The target is a META domain-containing protein from Paracoccaceae, and the sequence used here may be a single domain of it.

Target sequence: MALATGACIADETMTTEPETGSAWELLRLDGAPFPARATLTFPEPGLVAGLAPCNSFSGDLLAPLPAFRLGPARVTRRACADLPAEGRFFAALGAVTMAAVQGDTLTLSAPGGPEMIFARVQP

Starting binder, a nanobody (VHH) of 117 residues: QLQLVESGGGLVQAGGSLRLSCTASGSTDDMGWFRQGPGKEREFVAYIAWSVGMIYYADSVKGRFTISRDNAKNTLYLQMNSLKSEDTAVYYCAAVYTYGGKYYDVWGKGTRVTVSS

Structure prediction before any mutation:
């Protein structure tokens, strides 16, 4: 067989939008490591779900990707010591307006607003 | 940086009441109370999750403690009734706030509550 090295060159410099079925773990919020576990998933078009530090949540996107406009979240009613971190997570998630994927990195951001950096994880 | 100052702690007999206050130096989103008993990890007590419209209480304090806030005064309260020795702890205020379009959390230095039997 001929060697086909280089034939599978991916164009990983372009930004895309998060795929249906993708899952992401929050690494950084506003430039600092996030001190608790939080995840974001895109189970179907127009829907967002995940795990906040204390609770699971879901909500509808009010605009098509790559805009990110999360409507009111449906949140479980569990409390834990990480509620302040969860508060930051939900506040930032409600304030971001854009989603961009580059390779295994998802960035949610808004001009002059918060920035959330996620790493891709297995669903 | 936003400042939080707790007050109202002290010595009280079992069955008694105390009211804790936490004054923030500016506007906040979420606010809540946590506590750390002797030799224990810090634990959740009561929390107002402003962004999602929820109020939470630890099971151990439901029916005895009431959290409230006065947004005009940037002040959070914890009314503690029917106090038990297990409530002995340093009580900490925590808040989430916005600065420069970004979100932060901050903690007070705490106020000590001792419940004697």
């Amino acid at each position: 067989m001929a060697l086909a090295t280089g034939a599978c060159i991916a164009d990983e410099t372009m930004t895309t939008e998060p795929e249906t079925g993708s899952a992401w773990e929050l690494l950084r919020l506003d430039g600092a490591p996030f001190p608790a576990r939080a995840t974001l998933t895109f189970p179907e078009p127009g829907l967002v779900a995940g795990l906040a530090p204390c609770n699971s949540f879901s909500g509808d996107l009010l605009a098509p990707l790559p805009a990110f406009r999360l409507g009111p979240a449906r949140v479980t009613r569990r409390a834990c010591a990480d509620l302040p971190a969860e508060g930051r997570f939900f506040a930032a998630l409600g304030a971001v307006t854009m989603a961009a994927v580059q390779g295994d990195t998802l960035t949610l951001s808004a001009p002059g607003g918060p920035e959330m950096i996620f790493a891709r994880v297995q669903p | 940086q936003l400042q939080l100052v707790e007050s109202g702690g002290g010595l009280v007999q079992a069955g008694g009441s105390l009211r804790l206050s936490c004054t923030a130096s500016g506007s906040t989103d979420d606010m809540g109370w946590f506590r750390q008993g002797p030799g224990k990890e810090r634990e959740f007590v009561a929390y107002i999750a402003w962004s999602v419209g929820m109020i939470y209480y630890a099971d151990s304090v439901k029916g005895r403690f009431t959290i409230s806030r006065d947004n005009a005064k940037n002040t959070l309260y914890l009314q503690m009734n029917s106090l038990k020795s297990e409530d002995t702890a340093v009580y900490y205020c925590a808040a989430v706030y916005t600065y420069g379009g970004k979100y932060y959390d901050v903690w007070g230095k705490g106020t000590r509550v001792t419940v004697s039997s």

Numbering is sequential along each chain and follows no antibody scheme. The site comprises a target loop from Val75 to Ala81 and a helical stretch from Leu83 to Ala95, with Asp30, Gly113 and Pro114 alongside. It mixes nonpolar surface, including Leu83, Pro84, Phe90 and Ala91, with the charges of Asp30, Arg77 and Arg88.

All structures and binding effects here are computed, and experiments might show something different. Each mutant is made from, and compared with, the best binder so far, called the template.

## Val52Phe and Tyr103Asp

Binder Val52 rests against target Phe90. Binder Tyr103 lies on target Arg88, Ala91, Ala92 and Pro114, and its backbone hydrogen-bonds to Asp30 and Arg88. Together, Val52Phe and Tyr103Asp are predicted to weaken binding, so the starting design remains the template. The mutant cannot be placed reliably on the target. Crowding at 52 or a charge replacing the ring at 103 could be responsible.

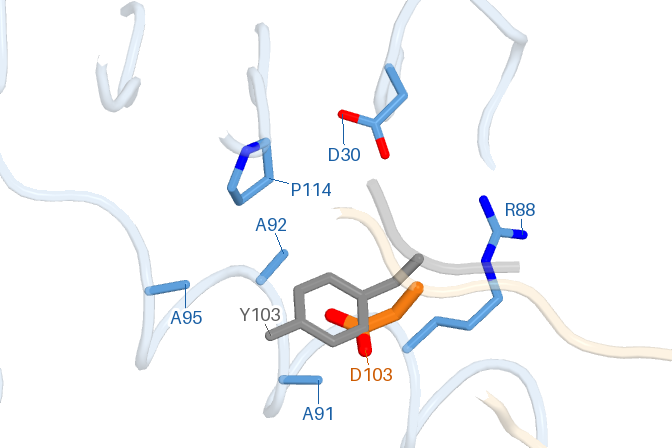
Tyr103Asp near target Arg88, Ala91 and Pro114, with the old side chain gray, the new one orange and target residues blue. Each close-up shows one of several predicted models, with close polar atoms joined by dashes; the text counts only contacts that most of the models share.

## Lys102His

Lys102His replaces a lysine that forms a salt bridge with target Asp30 and a hydrogen bond to the backbone of target Gly113. Predicted affinity is about the same, and the template stands. Histidine touches and hydrogen-bonds to Asp30, while the lysine's bonds disappear, as does the backbone bond from binder Tyr103 to Asp30. A polar contact apparently substitutes for the salt bridge.

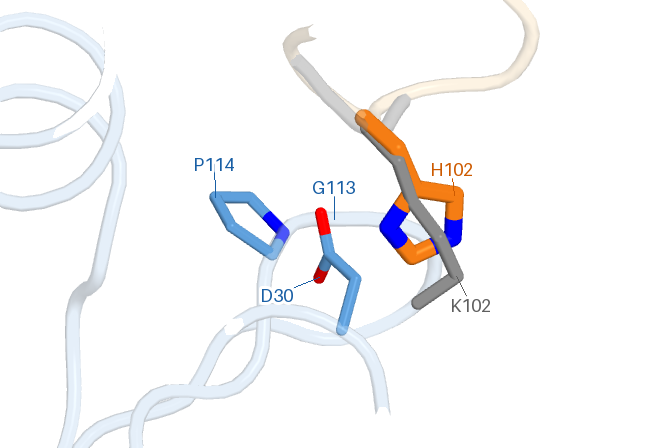
Lys102His beside target Asp30, Gly113 and Pro114.

## Lys102Arg

Lys102Arg keeps a positive charge at the position that engages target Asp30 and Gly113. No clear change in binding is predicted, and the lysine stays. Arginine lies against Asp30 and bonds to its backbone without forming a salt bridge, which again suggests that the ion pair is dispensable.

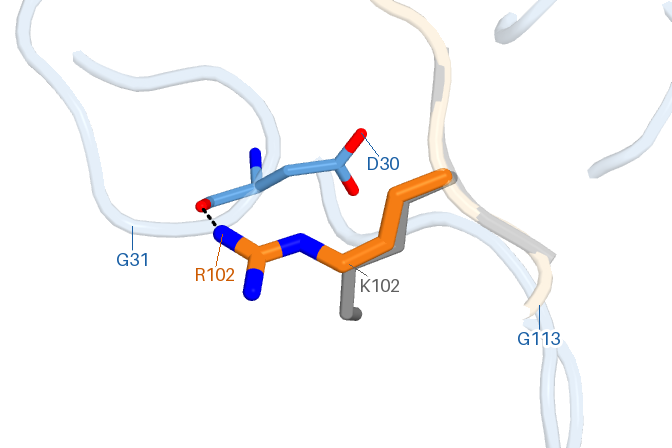
Lys102Arg with target Asp30, Gly31 and Gly113.

## Met54Ser

Binder Met54 lies along target Arg77, and Met54Ser makes it small and polar. Predicted affinity holds steady, and the edit is not carried forward. Serine hydrogen-bonds to Arg77, perhaps offsetting the lost packing, since arginine offers both a nonpolar stem and a polar tip.

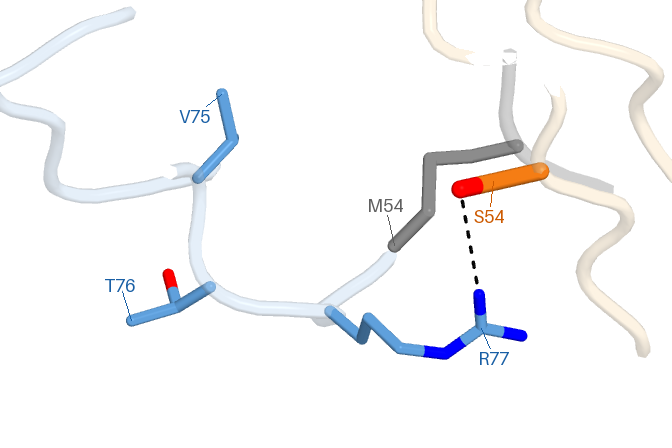
Met54Ser next to target Val75, Thr76 and Arg77.

## Tyr56Ala and Val96Tyr

Tyr56Ala removes a ring that spans target Arg77, Arg78, Ala79 and Leu83, while Val96Tyr enlarges a side chain seated on target Pro84, Gly87 and Arg88. The result is a large predicted loss, and neither edit is kept. No dependable bound structure emerges. A gap over the loop, a clash with the helix, or both may be the cause.

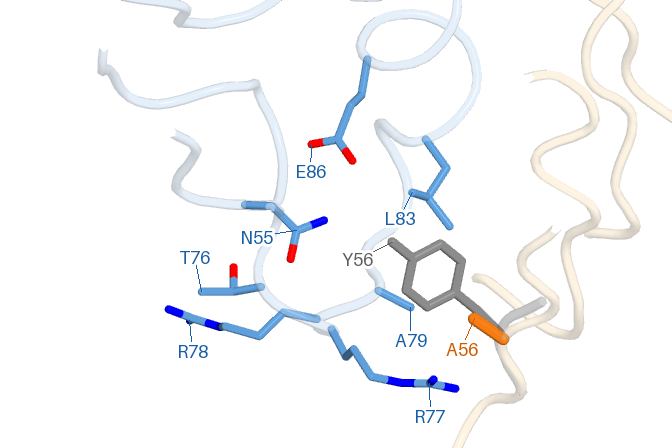
Tyr56Ala, laid onto the earlier design's pose, near target Arg77, Arg78, Ala79 and Leu83.

## Ser51Ile

Binder Ser51 only grazes target Gly87, Phe90 and Ala91. Ser51Ile is predicted to strengthen binding, and this mutant becomes the template. Isoleucine settles against Phe90 and Ala91, probably because a larger side chain can cover helix surface that serine hardly reaches.

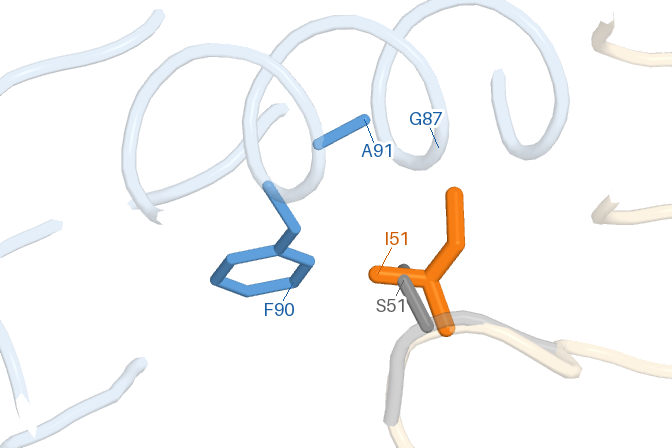
Ser51Ile facing target Gly87, Phe90 and Ala91.

## Ile51His and Asp105Glu

Ile51His alters the residue now on target Phe90 and Ala91. Asp105Glu lengthens an acid that touches target Pro84 and forms a salt bridge with Arg88. Predicted affinity rises, and both edits enter the template. His51 contacts only Ala91, while Glu105 lies on Pro84 and Arg88 and trades the salt bridge for a hydrogen bond to the backbone of target Ala85. The longer reach may help, but this mutant cannot apportion the gain.

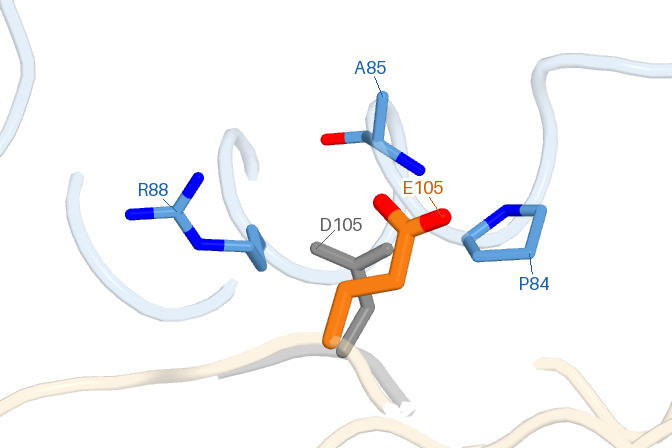
Asp105Glu alongside target Pro84, Ala85 and Arg88.

## Lys102Arg and Tyr104Glu

Lys102Arg, at the contact with target Asp30 and Gly113, is paired with Tyr104Glu, at a tyrosine that just brushes target Arg88. Predicted affinity falls sharply, and the template is unchanged. Arg102 touches Asp30 without polar bonds, and Glu104 remains marginal to Arg88. Because Lys102Arg alone is neutral in an earlier template, suspicion falls on Tyr104Glu or the combination. The tyrosine may support the binder's CDR3 loop.

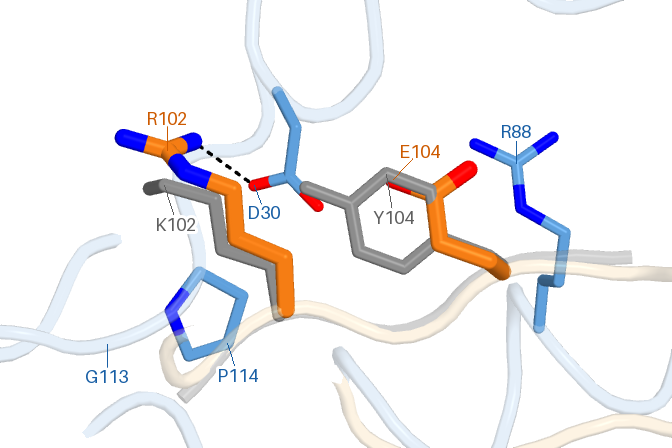
Lys102Arg and Tyr104Glu with target Asp30, Arg88, Gly113 and Pro114.

## Tyr103His and Tyr104Ile

Binder Tyr103 covers target Ala91 and Ala92 and bonds through its backbone to Arg88, which binder Tyr104 scarcely reaches. Tyr103His with Tyr104Ile gives a predicted loss and is set aside. His103 retains those contacts, adds packing on target Arg88 and Pro114, and bonds to the Ala91 backbone, while Ile104 stays peripheral. These contacts do not explain the loss.

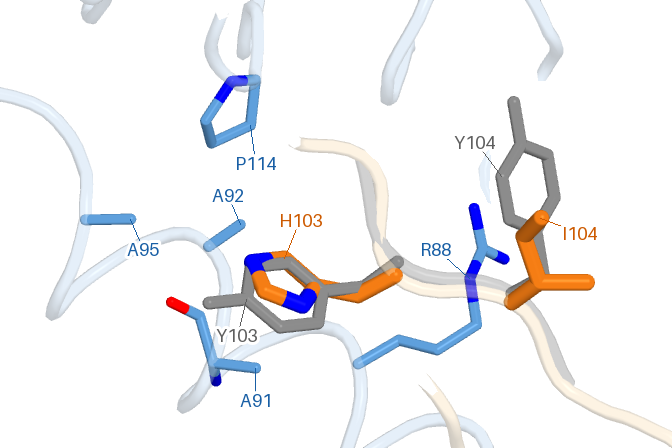
Tyr103His and Tyr104Ile near target Arg88, Ala91, Ala92 and Pro114.

## Tyr56Pro

Tyr56Pro replaces the ring lying across target Arg77, Arg78, Ala79 and Leu83. This single edit is predicted to weaken binding greatly, so the tyrosine stays. The mutant has no trustworthy bound arrangement. Proline both removes a broad surface and constrains the backbone, and either effect could matter.

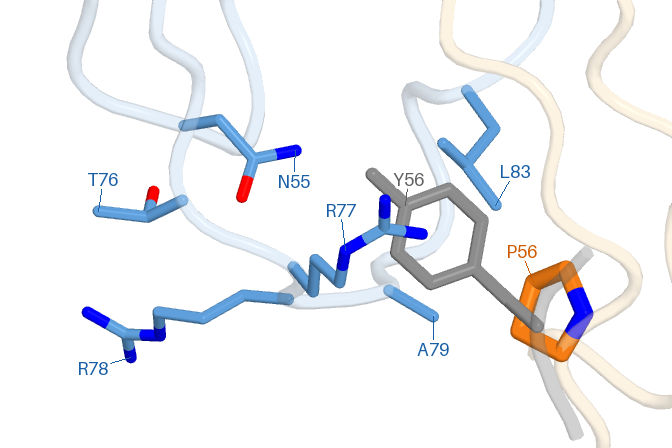
Tyr56Pro beside target Arg77, Arg78, Ala79 and Leu83.

## Tyr56His and Glu105Ala

Tyr56His puts a smaller ring at the same patch, from target Arg77 to Leu83. Glu105Ala trims the side chain that meets target Pro84, Ala85 and Arg88. A large predicted loss follows, and both edits are dropped. The binder shifts, and neither new residue holds a lasting target contact. Reducing two separate contact areas at once may leave the original orientation unsupported.

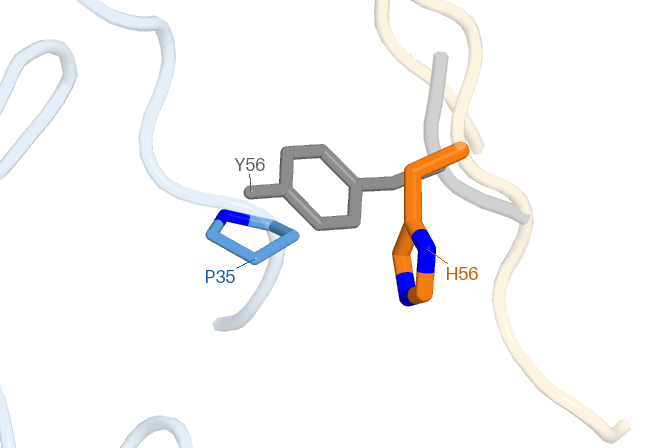
Tyr56His, with the old binder laid onto the new pose and target Pro35 drawn.

## Thr98Pro

Binder Thr98, in CDR3, has no persistent contact with the target. Thr98Pro brings a predicted gain and joins the template. Proline has no such contact either, so the interface offers no direct explanation. Its restricted backbone may favor the loop's bound shape.

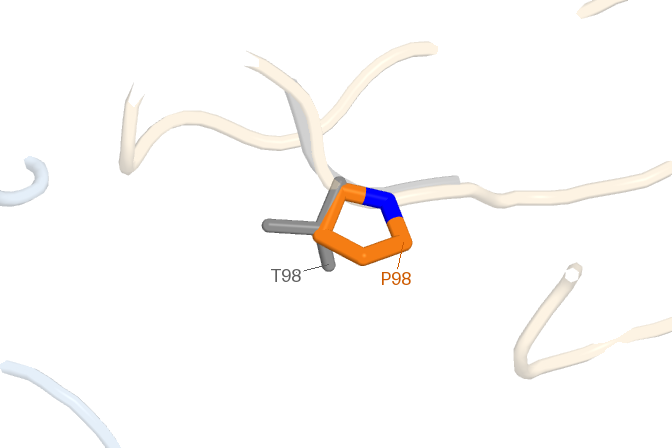
Thr98Pro, with no target residue close enough to be drawn.

## His51Ile

His51Ile returns isoleucine to the position where histidine touches target Ala91. Predicted affinity falls, and histidine is retained. Isoleucine again reaches both Phe90 and Ala91, so wider nonpolar contact does not account for the ranking. This comparison isolates a preference for histidine in the present template, possibly because a polar ring suits a partly exposed position.

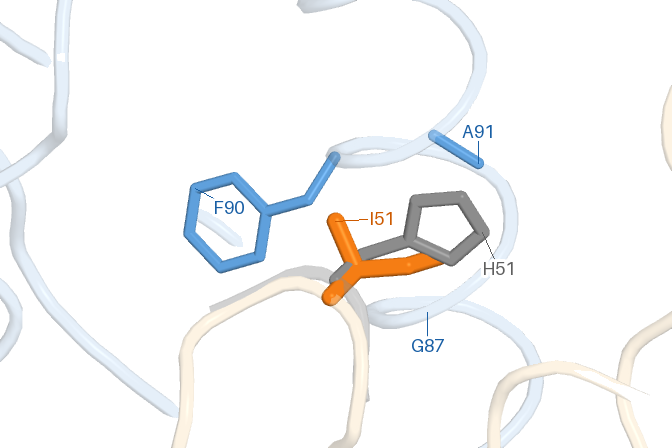
His51Ile opposite target Gly87, Phe90 and Ala91.

## Gly100Asn and Tyr103Lys

Binder Gly100 skims target Gly112, while binder Tyr103 rests on target Ala91, Ala92 and Pro114 and keeps its backbone bond to Arg88. With Gly100Asn and Tyr103Lys, predicted affinity drops steeply, and the template stands. The bound position becomes uncertain. Lysine may cover the nonpolar patch poorly, or the loop may need glycine's flexibility.

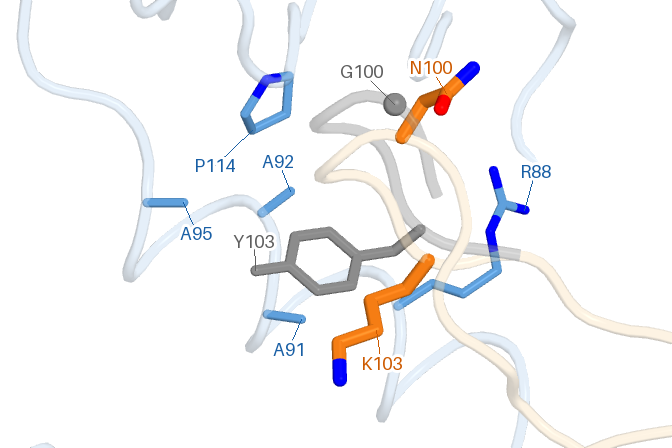
Tyr103Lys and Gly100Asn with target Arg88, Ala91, Ala92 and Pro114.

## Tyr99Ser

Tyr99Ser removes a CDR3 ring that does not consistently meet the target. Predicted binding is essentially unchanged, and the template keeps its tyrosine. Serine makes no stable contact either, suggesting that this side chain contributes little.

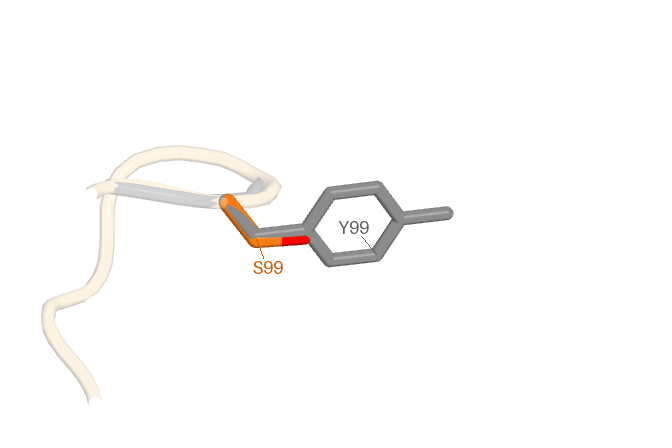
Tyr99Ser, with no target residue near enough to appear.

## Asp29Leu

Asp29Leu makes a CDR1 acid nonpolar at a position without sustained target contact. The predicted effect is neutral, and the edit is not adopted. Leucine also stays out of the interface. Elsewhere, binder His51 moves from target Ala91 to Phe90 and binder Val52 leaves Phe90, a rearrangement that seems to cost little.

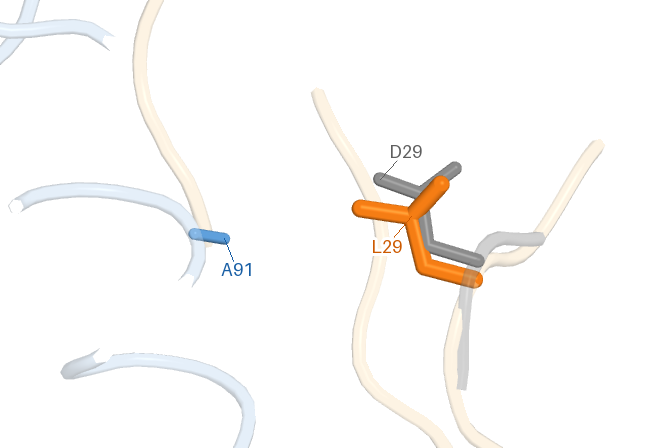
Asp29Leu shown with target Ala91.

## Asp30Ser

The binder's own Asp30 makes only glancing contact with target Gly87. Asp30Ser is predicted to weaken binding substantially, so the aspartate remains. Serine has no lasting target contact, and the effects spread: binder Tyr47 loses its bond to the target Leu83 backbone, His51 leaves target Ala91, and Val52 leaves target Val75. The aspartate may therefore help to position neighboring parts of the binder.

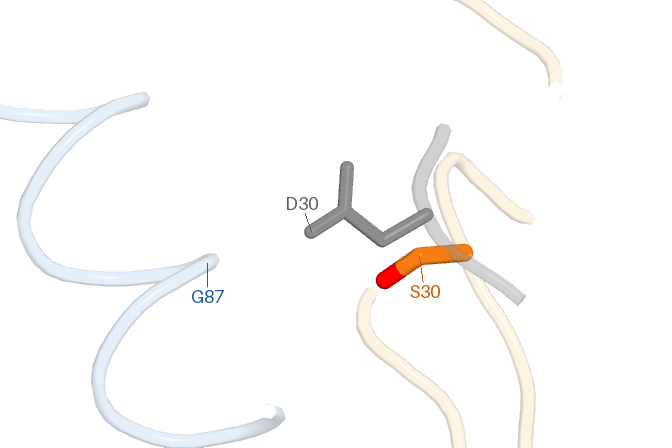
Binder Asp30Ser near target Gly87.

## Tyr47Arg and Glu105Arg

Binder Tyr47 sits on target Leu83 and Pro84 and bonds to the Leu83 backbone, while binder Glu105 lies against target Pro84 and Arg88. Tyr47Arg with Glu105Arg produces a large predicted loss, and neither is retained. No convincing complex is obtained. Lost aromatic packing and repulsion from Arg88 are both plausible causes.

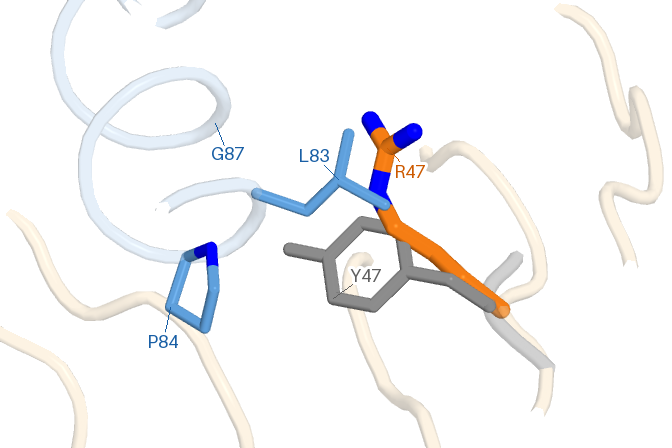
Tyr47Arg, laid onto the earlier design's pose, with target Leu83, Pro84 and Gly87.

## The resulting design and the target's preferences

The best design of the series carries Ser51His, Thr98Pro and Asp105Glu. It shows a large predicted gain over the start, and its interface is modelled with confidence.

Final sequence: QLQLVESGGGLVQAGGSLRLSCTASGSTDDMGWFRQGPGKEREFVAYIAWHVGMIYYADSVKGRFTISRDNAKNTLYLQMNSLKSEDTAVYYCAAVYPYGGKYYEVWGKGTRVTVSS

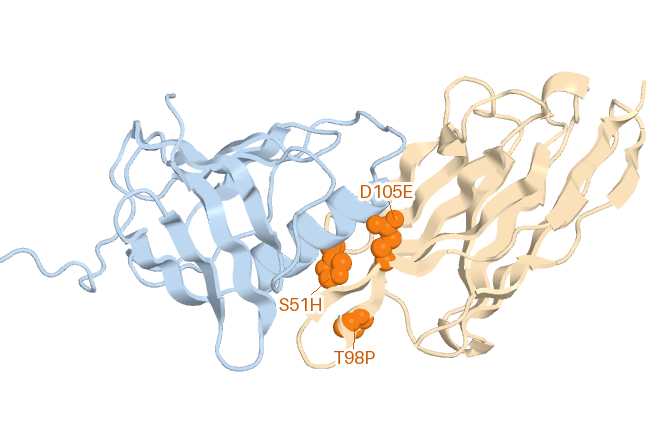
The final complex, with the target pale blue, the binder pale orange and side chains that differ from the start as orange spheres.

The predictions favor a largely aromatic binder surface around target Leu83 and Pro84, supplied by Phe34, Phe44, Tyr47, Val96 and Trp107, although none of these is tested alone. Binder Tyr56 extends that surface across target Arg77 to Ala79, and binder Tyr103 covers target Ala91, Ala92 and Pro114. Every mutant that replaces either tyrosine loses predicted affinity, though only Tyr56Pro does so as a single edit.

At binder position 51, isoleucine is preferred to serine and histidine to isoleucine. Proline is favored at 98 despite lacking direct contact. An acid at 105 suits the neighborhood of target Arg88, but the advantage of glutamate over aspartate is not isolated. There is more latitude at 102, which accepts lysine, histidine or arginine, at 54, which accepts methionine or serine, and at 29 and 99.

The predictions argue against proline at 56 and serine in place of binder Asp30. On the weaker evidence of paired edits, they also disfavor a charge at 103, replacement of Tyr104 or Gly100, bulky rings at 52 or 96, and arginine at 47 or 105. They thus favor preserving both the aromatic contact surface and the residues that appear to shape it, even where those hardly touch the target.